# Tuning a helical minibinder against a DUF3244 protein

The starting design was a 63-residue helical minibinder, modelled with its first and third helices lying across strands and loops of a DUF3244 domain-containing protein from Bacteroidaceae.

Target sequence: MKKVFLSIVLIFSMALTVKAEREGVFMRYYKYSDTETNNEVNRSLICIPVYVFYNSETRTVDIISEDESLNGEVYLYNFTGDIEGYSSSINTSFNILLDGCHIIRIEGDGWYAEGEIEV

Starting binder: NESEKRAKKRLRNYIRKLLKQLESQGYHEIAEFFEKELKKAKTVDDLQQLQQTIIIVLIILSQ

Modelled complex:
């Protein structure tokens, strides 16, 4: 009976360890506007429930939306500025094969976001 | 859509750069194989898988 509890604790610990290997990617979020003052003056925090994670062990980038109705496109650029990935859906994943700085760009409806990943 | 079409074009252009790199390193038969695969590729997924494969080959050959 104690071995079963030990196994369960070990499984949970391994799951937590795997989750700890994912890092949140810092993303800057921007809002488009058709007025001259929109992009900068009223600095309302854009609440867009889209998050980017990078796992350096698997070299995997995950883009996750908590709003299933949110539409957008995702671009992955490598350090030479060449496109290495594209998705027509926000919920997607990319493998990064080359070293160097990569850029994740997300294009939504009326907004966009950018983040950098040092590989 | 138009964004996806542009992404495919950019992916094809980058793949052609990778194939030129293979050719410059003397791997003409490998580059010819991948050129044929590039002509067959139709979707973004096809192009991304091919790109990843070519990059892996370049890494292995650079050993």
């Amino acid at each position: 009976m104690k071995k079963v509890f030990l196994s369960i604790v070990l499984i949970f610990s391994m799951a937590l360890t795997v989750k700890a290997e994912r890092e949140g990617v810092f993303m800057r979020y921007y809002k488009y506007s058709d007025t001259e003052t929109n992009n900068e003056v009223n600095r309302s925090l854009i609440c867009i429930p889209v998050y980017v994670f990078y796992n350096s062990e698997t070299r995997t980038v995950d883009i996750i939306s908590e709003d299933e109705s949110l539409n957008g496109e995702v671009y992955l650029y490598n350090f030479t500025g060449d496109i290495e990935g594209y998705s027509s859906s926000i919920n997607t994943s990319f493998n990064i094969l080359l070293d160097g700085c990569h850029i994740i760009r997300i294009e939504g409806d009326g907004w966009y976001a950018e983040g950098e990943i040092e590989v | 859509n138009e964004s996806e079409k542009r992404a495919k074009k950019r992916l094809r252009n980058y793949i052609r750069k990778l194939l030129k790199q293979l050719e410059s390193q003397g791997y003409h038969e490998i580059a010819e194989f991948f050129e044929k695969e590039l002509k067959k590729a139709k979707t973004v997924d096809d192009l991304q898988q091919l790109q990843q494969t070519i990059i892996i080959v370049l890494i292995i050959l650079s050993q």

All structures and outcomes here were computed, and none was measured in an experiment.

On binder helix 1, Ser3 hydrogen-bonded to target Glu73, Glu4 and Ala7 rested against target Tyr86, and Leu11 met target Ile83. Binder Arg10, Tyr14 and Lys17 made polar contacts with target Tyr77, Asn78 and Asp82, respectively. On helix 3, Val44, Gln48 and Gln51 followed the target strand from Tyr86 to Glu84, while Gln52 and Ile55 lay against the target loop carrying Leu97 and Leu98.

Design 1. Ser3Gly and Ile55Arg greatly reduced predicted binding, so the starting sequence remained the working design. The variant could not be placed reliably. Glycine removed the hydroxyl that had bonded to target Glu73, and arginine put a charge where isoleucine had met target Leu97 and Leu98. Either could have hurt.

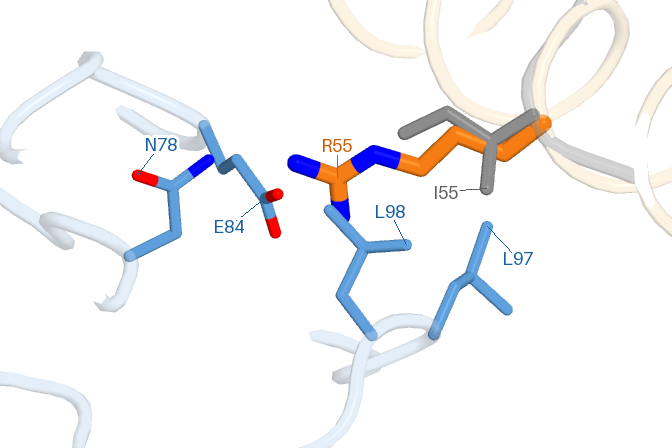
Ile55Arg overlaid on the earlier pose, with the old side chain gray, the new one orange, and target Asn78, Glu84, Leu97 and Leu98 blue. Only one of the repeated predictions is pictured each time, with dashes for its possible hydrogen bonds; only those that persist from model to model count as bonds in the text.

Design 2. Ser3Ala and Ser62Asn improved predicted binding, and both entered the working design. Alanine traded the hydrogen bond to target Glu73 for simple packing, while binder position 62 made no lasting target contact before or after. Alanine's preference for helices may have helped, though the pair shared the credit.

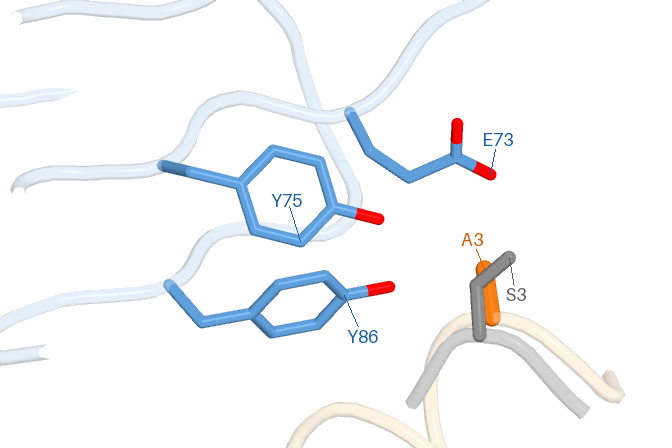
Ser3Ala beside target Glu73, Tyr75 and Tyr86.

Design 3. With Tyr14Gly, computed binding went down sharply, and no dependable pose emerged. This helix 1 tyrosine had hydrogen-bonded to target Asn78 and leaned on Asp82. Removing its side chain probably cost both contacts, and glycine may also have loosened the helix.

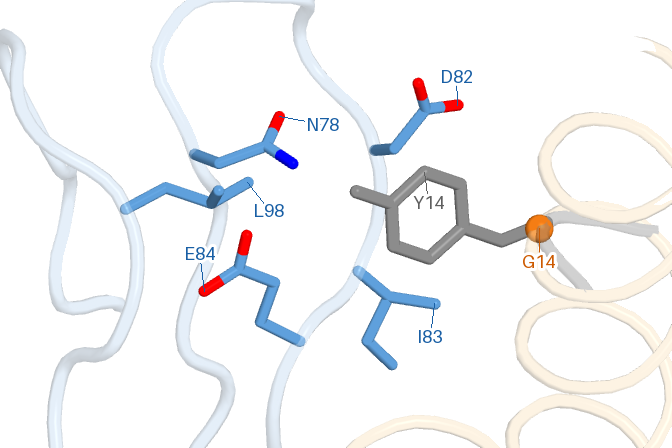
Tyr14Gly overlaid on the earlier pose, near target Asn78, Asp82 and Glu84.

Design 4. Leu11Phe made predicted affinity rise substantially and was carried forward. Leucine had touched only target Ile83, whereas the ring also reached Glu84, Gly85 and Tyr86. A flat aromatic face plausibly suited the surface left open by the target's glycine. Nearby, binder Gln51 left target Glu84 and bonded to the backbone of Ile83 instead.

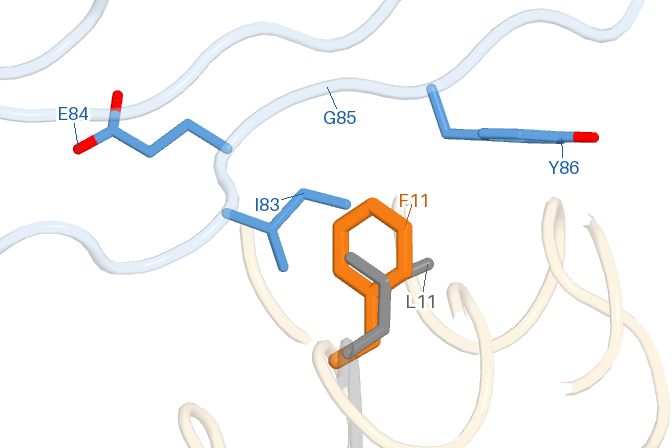
Leu11Phe with target Ile83, Glu84, Gly85 and Tyr86.

Design 5. Phe11Gln and Gln48Ile were strongly disfavored by the calculation, which gave no reliable placement. The first replaced the ring on the target strand with a flexible polar group. The second removed the helix 3 amide that had bonded to the backbone of target Tyr86, something isoleucine's side chain cannot do.

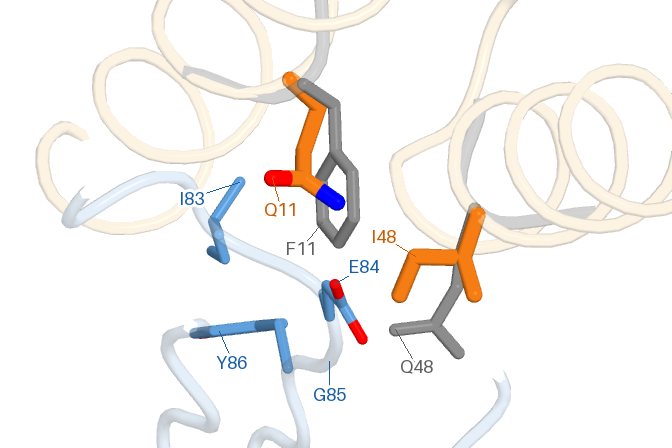
Phe11Gln and Gln48Ile overlaid on the earlier pose, along target Ile83 to Tyr86.

Design 6. After Tyr14Gln and His28Asp, predicted affinity fell steeply. Glutamine still touched target Asp82 but lost the hydrogen bond to Asn78. Binder position 28, on helix 2, had no stable target contact in either form. Losing the tyrosine seemed the likelier cause, given design 3, although aspartate could have affected the binder's fold.

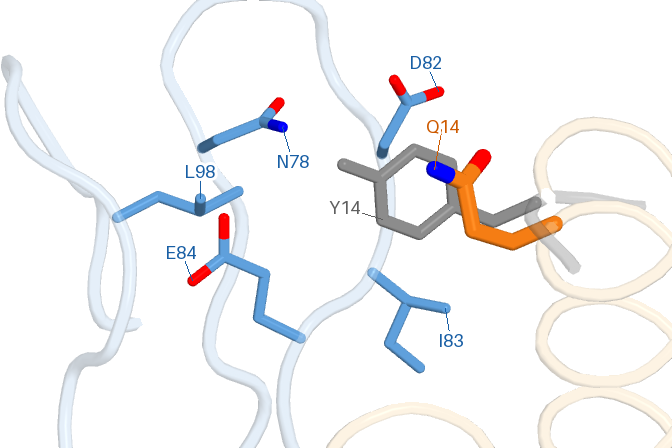
Tyr14Gln near target Asn78, Asp82 and Glu84.

Design 7. Gln51Asn and Ile59Asn left predicted binding essentially unchanged, and neither was kept. The shorter Asn51 lost the bond to the backbone of target Ile83 and only brushed Ile83 and Glu84. Binder position 59 grazed target Leu97 and Leu98 either way. The Gln51 hydrogen bond therefore looked dispensable.

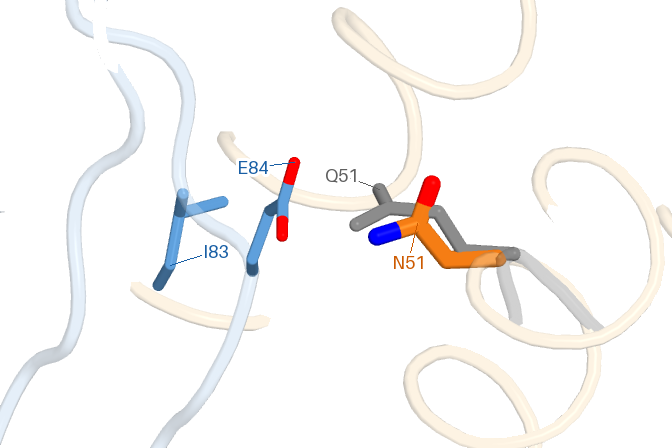
Gln51Asn beside target Ile83 and Glu84.

Design 8. Glu4Leu with Phe11Tyr sent computed binding far down and left the pose uncertain. Binder Glu4 had rested on target Tyr86, and Phe11 had covered target Ile83 through Tyr86. Tyrosine's extra hydroxyl may have been hard to bury there, but its effect was not separated from the leucine's.

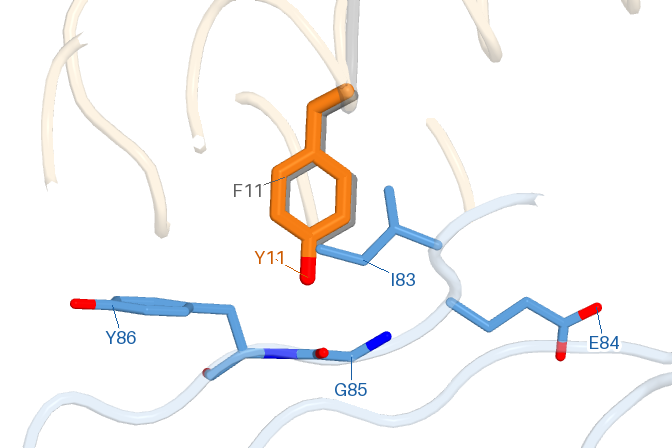
Phe11Tyr overlaid on the earlier pose, along target Ile83 to Tyr86.

Design 9. Phe11Leu and Asn62Ser, both returns to starting residues, greatly reduced predicted binding. Leucine again reached only target Ile83, and binder Gln51 shifted back to target Glu84. Binder position 62 still lacked a lasting contact. Read alongside design 4, this pointed to the loss of the ring's broader coverage.

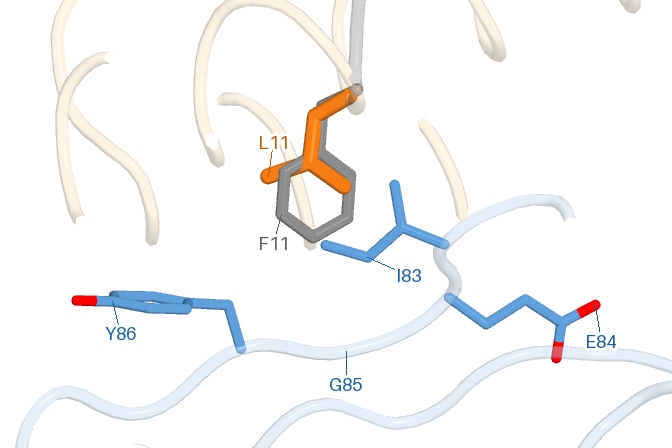
Phe11Leu with target Ile83, Glu84, Gly85 and Tyr86.

Design 10. Gln51Tyr and Ile55Asn caused a large fall in predicted affinity, with no trustworthy pose. A bulky ring replaced the amide bonded to the backbone of target Ile83, and a polar group replaced the hydrocarbon against target Leu97 and Leu98. Crowding and lost hydrophobic packing were both plausible.

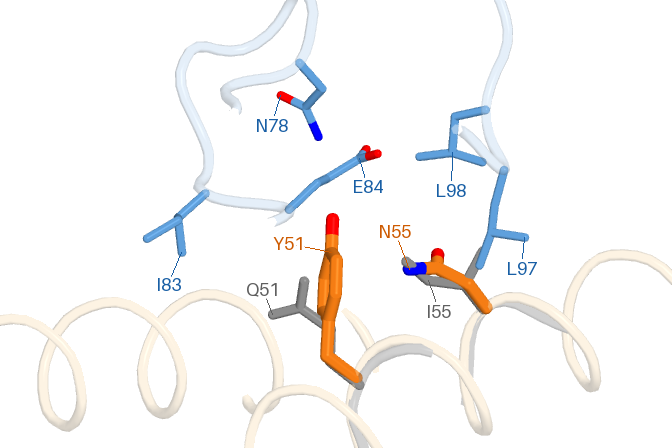
Gln51Tyr and Ile55Asn overlaid on the earlier pose, near target Ile83, Glu84, Leu97 and Leu98.

Design 11. Ala3Tyr and Ile55Leu reduced predicted binding. Tyrosine kept target Glu73 and added Glu107, while leucine kept target Leu97 and Leu98 and added Glu84. Binder Gln51 lost its hydrogen bond, but that loss had been tolerated in design 7. The contacts did not explain the decline.

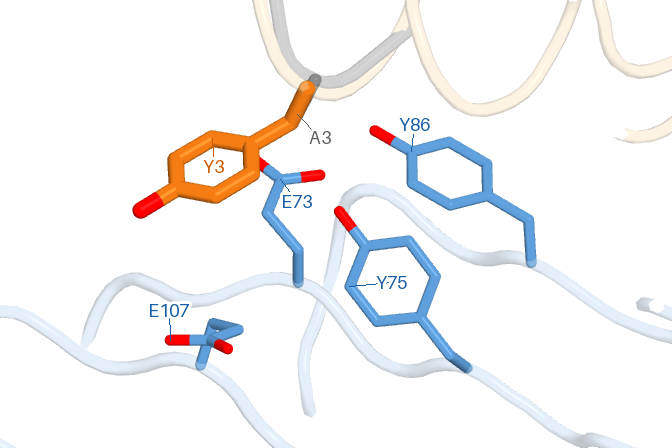
Ala3Tyr among target Glu73, Tyr75, Tyr86 and Glu107.

Design 12. With Ala3Thr and Gln52Asn, computed binding went down. Threonine added a hydrogen bond to target Glu73, and asparagine preserved the packing against target Leu97, so the contacts offered no clear reason. Both new residues suit helices less well than those they replaced, which may have mattered.

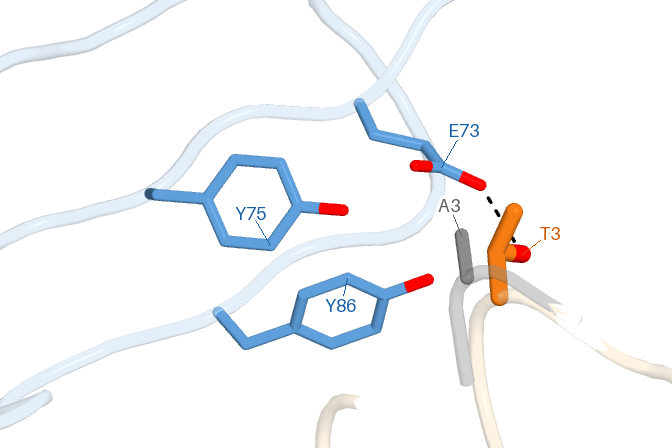
Ala3Thr beside target Glu73, Tyr75 and Tyr86.

Design 13. Gln48Phe and Ile55Tyr were heavily disfavored by the calculation, and the binder's placement became unclear. Phenylalanine could not reproduce glutamine's bond to the backbone of target Tyr86. Tyrosine may also have been too large for isoleucine's place against target Leu97 and Leu98.

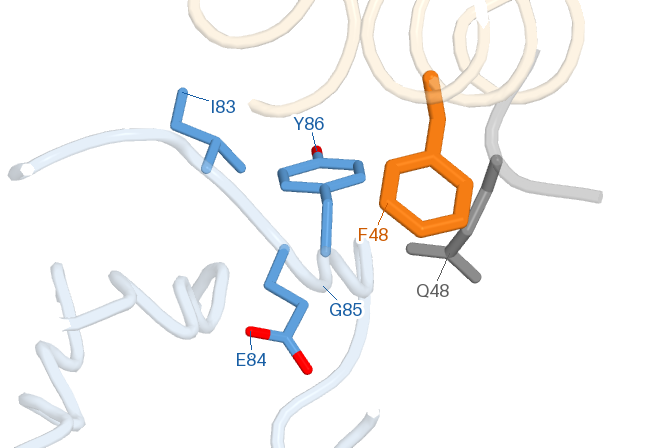
Gln48Phe with target Ile83, Glu84, Gly85 and Tyr86.

Design 14. Arg10Leu and Tyr14Arg sharply reduced predicted binding, leaving no reliable pose. Binder Arg10 had touched target Ile83 and hydrogen-bonded to Tyr77, a bond leucine could not supply. Replacing binder Tyr14 again removed the ring beside target Asn78 and Asp82, so helix 1 probably lost support at both sites.

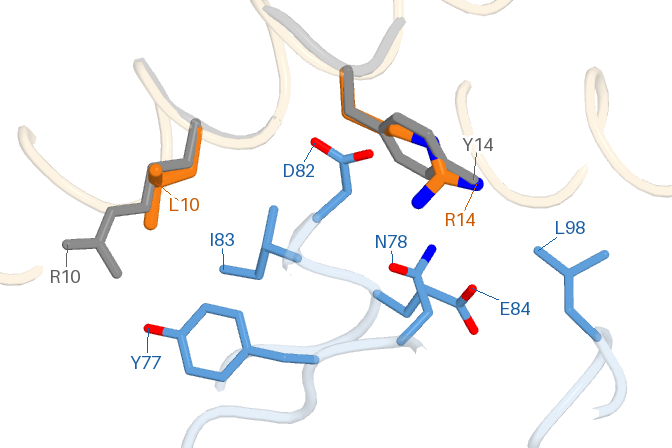
Arg10Leu and Tyr14Arg overlaid on the earlier pose, near target Tyr77, Asn78, Asp82 and Ile83.

Design 15. Following Ala7Ile and Gln52Trp, predicted affinity fell a long way. Isoleucine reached target Tyr75 as well as Tyr86, and tryptophan stayed on target Leu97. Binder Arg10 and Lys17 gained packing against target Tyr77 and Asp82, but binder Ala3 and Glu4 lost target Glu73 and Tyr86. The added bulk may have lifted the start of helix 1.

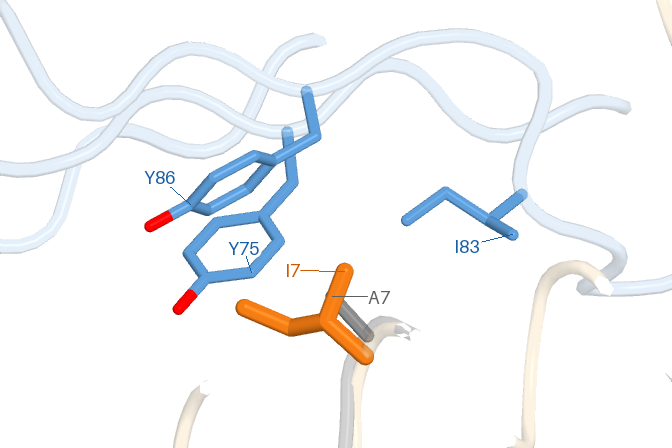
Ala7Ile with the old binder overlaid on the new pose, near target Tyr75, Ile83 and Tyr86.

Design 16. Ala3Ser and Phe11Tyr drove computed binding down steeply, and the pose was unresolved. Serine had already been compatible with a bound pose beside target Glu73 in the starting design. Suspicion therefore fell, as in design 8, on adding a hydroxyl to the ring covering target Ile83 through Tyr86, though Phe11Tyr was never tested alone.

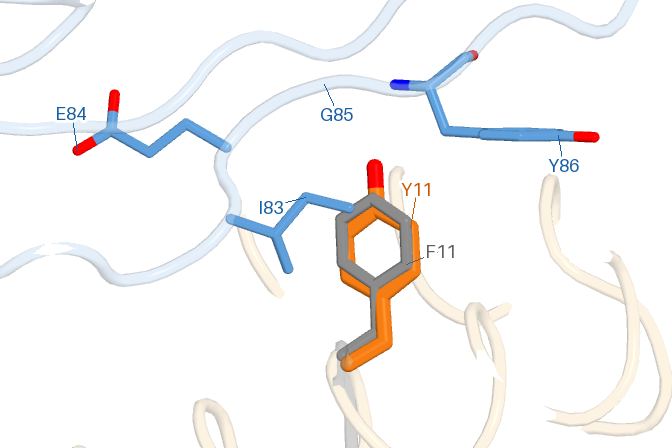
Phe11Tyr superimposed on the earlier pose, with target Ile83, Glu84, Gly85 and Tyr86.

Design 17. Gln51Tyr and Ile55Leu greatly reduced predicted binding and gave no dependable placement. Leucine had maintained contact with target Leu97 and Leu98 in design 11, with a smaller decline. That suggested the tyrosine, shared with design 10, fitted poorly where glutamine had met the backbone of target Ile83.

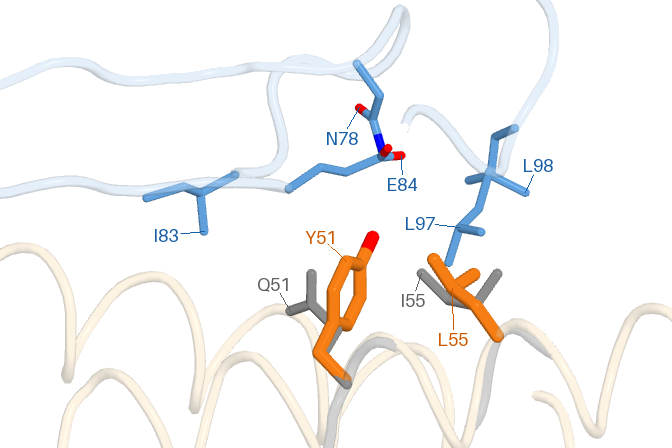
Gln51Tyr and Ile55Leu overlaid on the earlier pose, near target Ile83, Glu84, Leu97 and Leu98.

Design 18. Arg10Glu and Gln51Ala were favored by the calculation and joined the working design. Glutamate, like arginine, bonded to target Tyr77 and touched Ile83. Alanine gave up the bond to the target backbone, and binder Phe11 lost target Tyr86. Meanwhile, binder Arg6 gained packing against target Tyr75 and a hydrogen bond to Tyr77, despite approaching the target's positively charged Arg105. Glu10, a helical turn away, may have helped position Arg6, but neither substitution was tested alone.

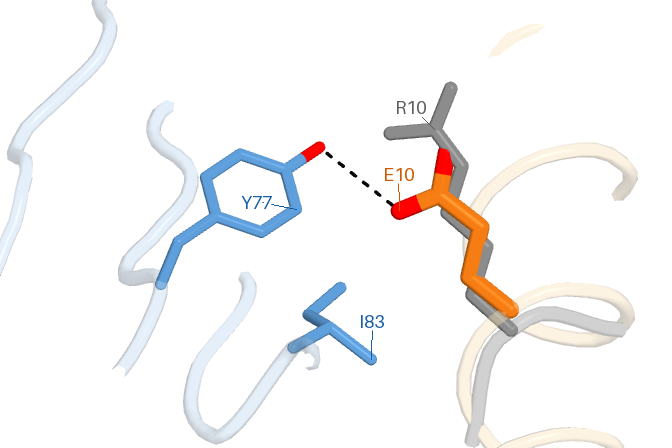
Arg10Glu beside target Tyr77 and Ile83.

Design 18 was the best overall, with predicted binding greatly improved over the start. It carried Ser3Ala, Arg10Glu, Leu11Phe, Gln51Ala and Ser62Asn.

Final binder: NEAEKRAKKEFRNYIRKLLKQLESQGYHEIAEFFEKELKKAKTVDDLQQLAQTIIIVLIILNQ

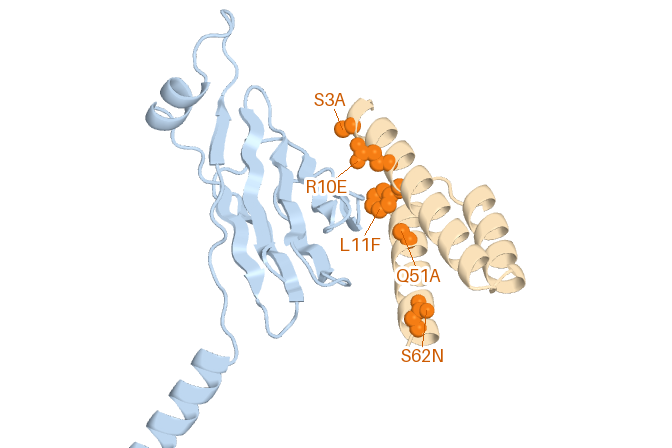
The final complex, with the target pale blue, the binder pale orange, and side chains that differ from the start as orange spheres.

Against this target, the predictions most clearly favored two aromatic residues on binder helix 1: phenylalanine at 11, covering target Ile83 to Gly85, and tyrosine at 14, which in the final model bonded to target Asn78 and Glu84. Around them, binder Arg6 and Glu10 bonded to target Tyr77, while Arg6 and Lys17 formed salt bridges with target Glu107 and Asp82, respectively. Paired substitutions suggested keeping alanines at binder positions 3 and 7, glutamine at 48 for the backbone of target Tyr86, and glutamine at 52 and isoleucine at 55 for the target's leucine loop. Binder position 51 could be small and needed no hydrogen bond.

The calculations disfavored designs that replaced Phe11 or Tyr14, even with a close relative, added bulk at binder positions 7 or 51, removed the amide at 48, or put a polar or charged group at 55. Touching more of the target did not by itself raise predicted affinity.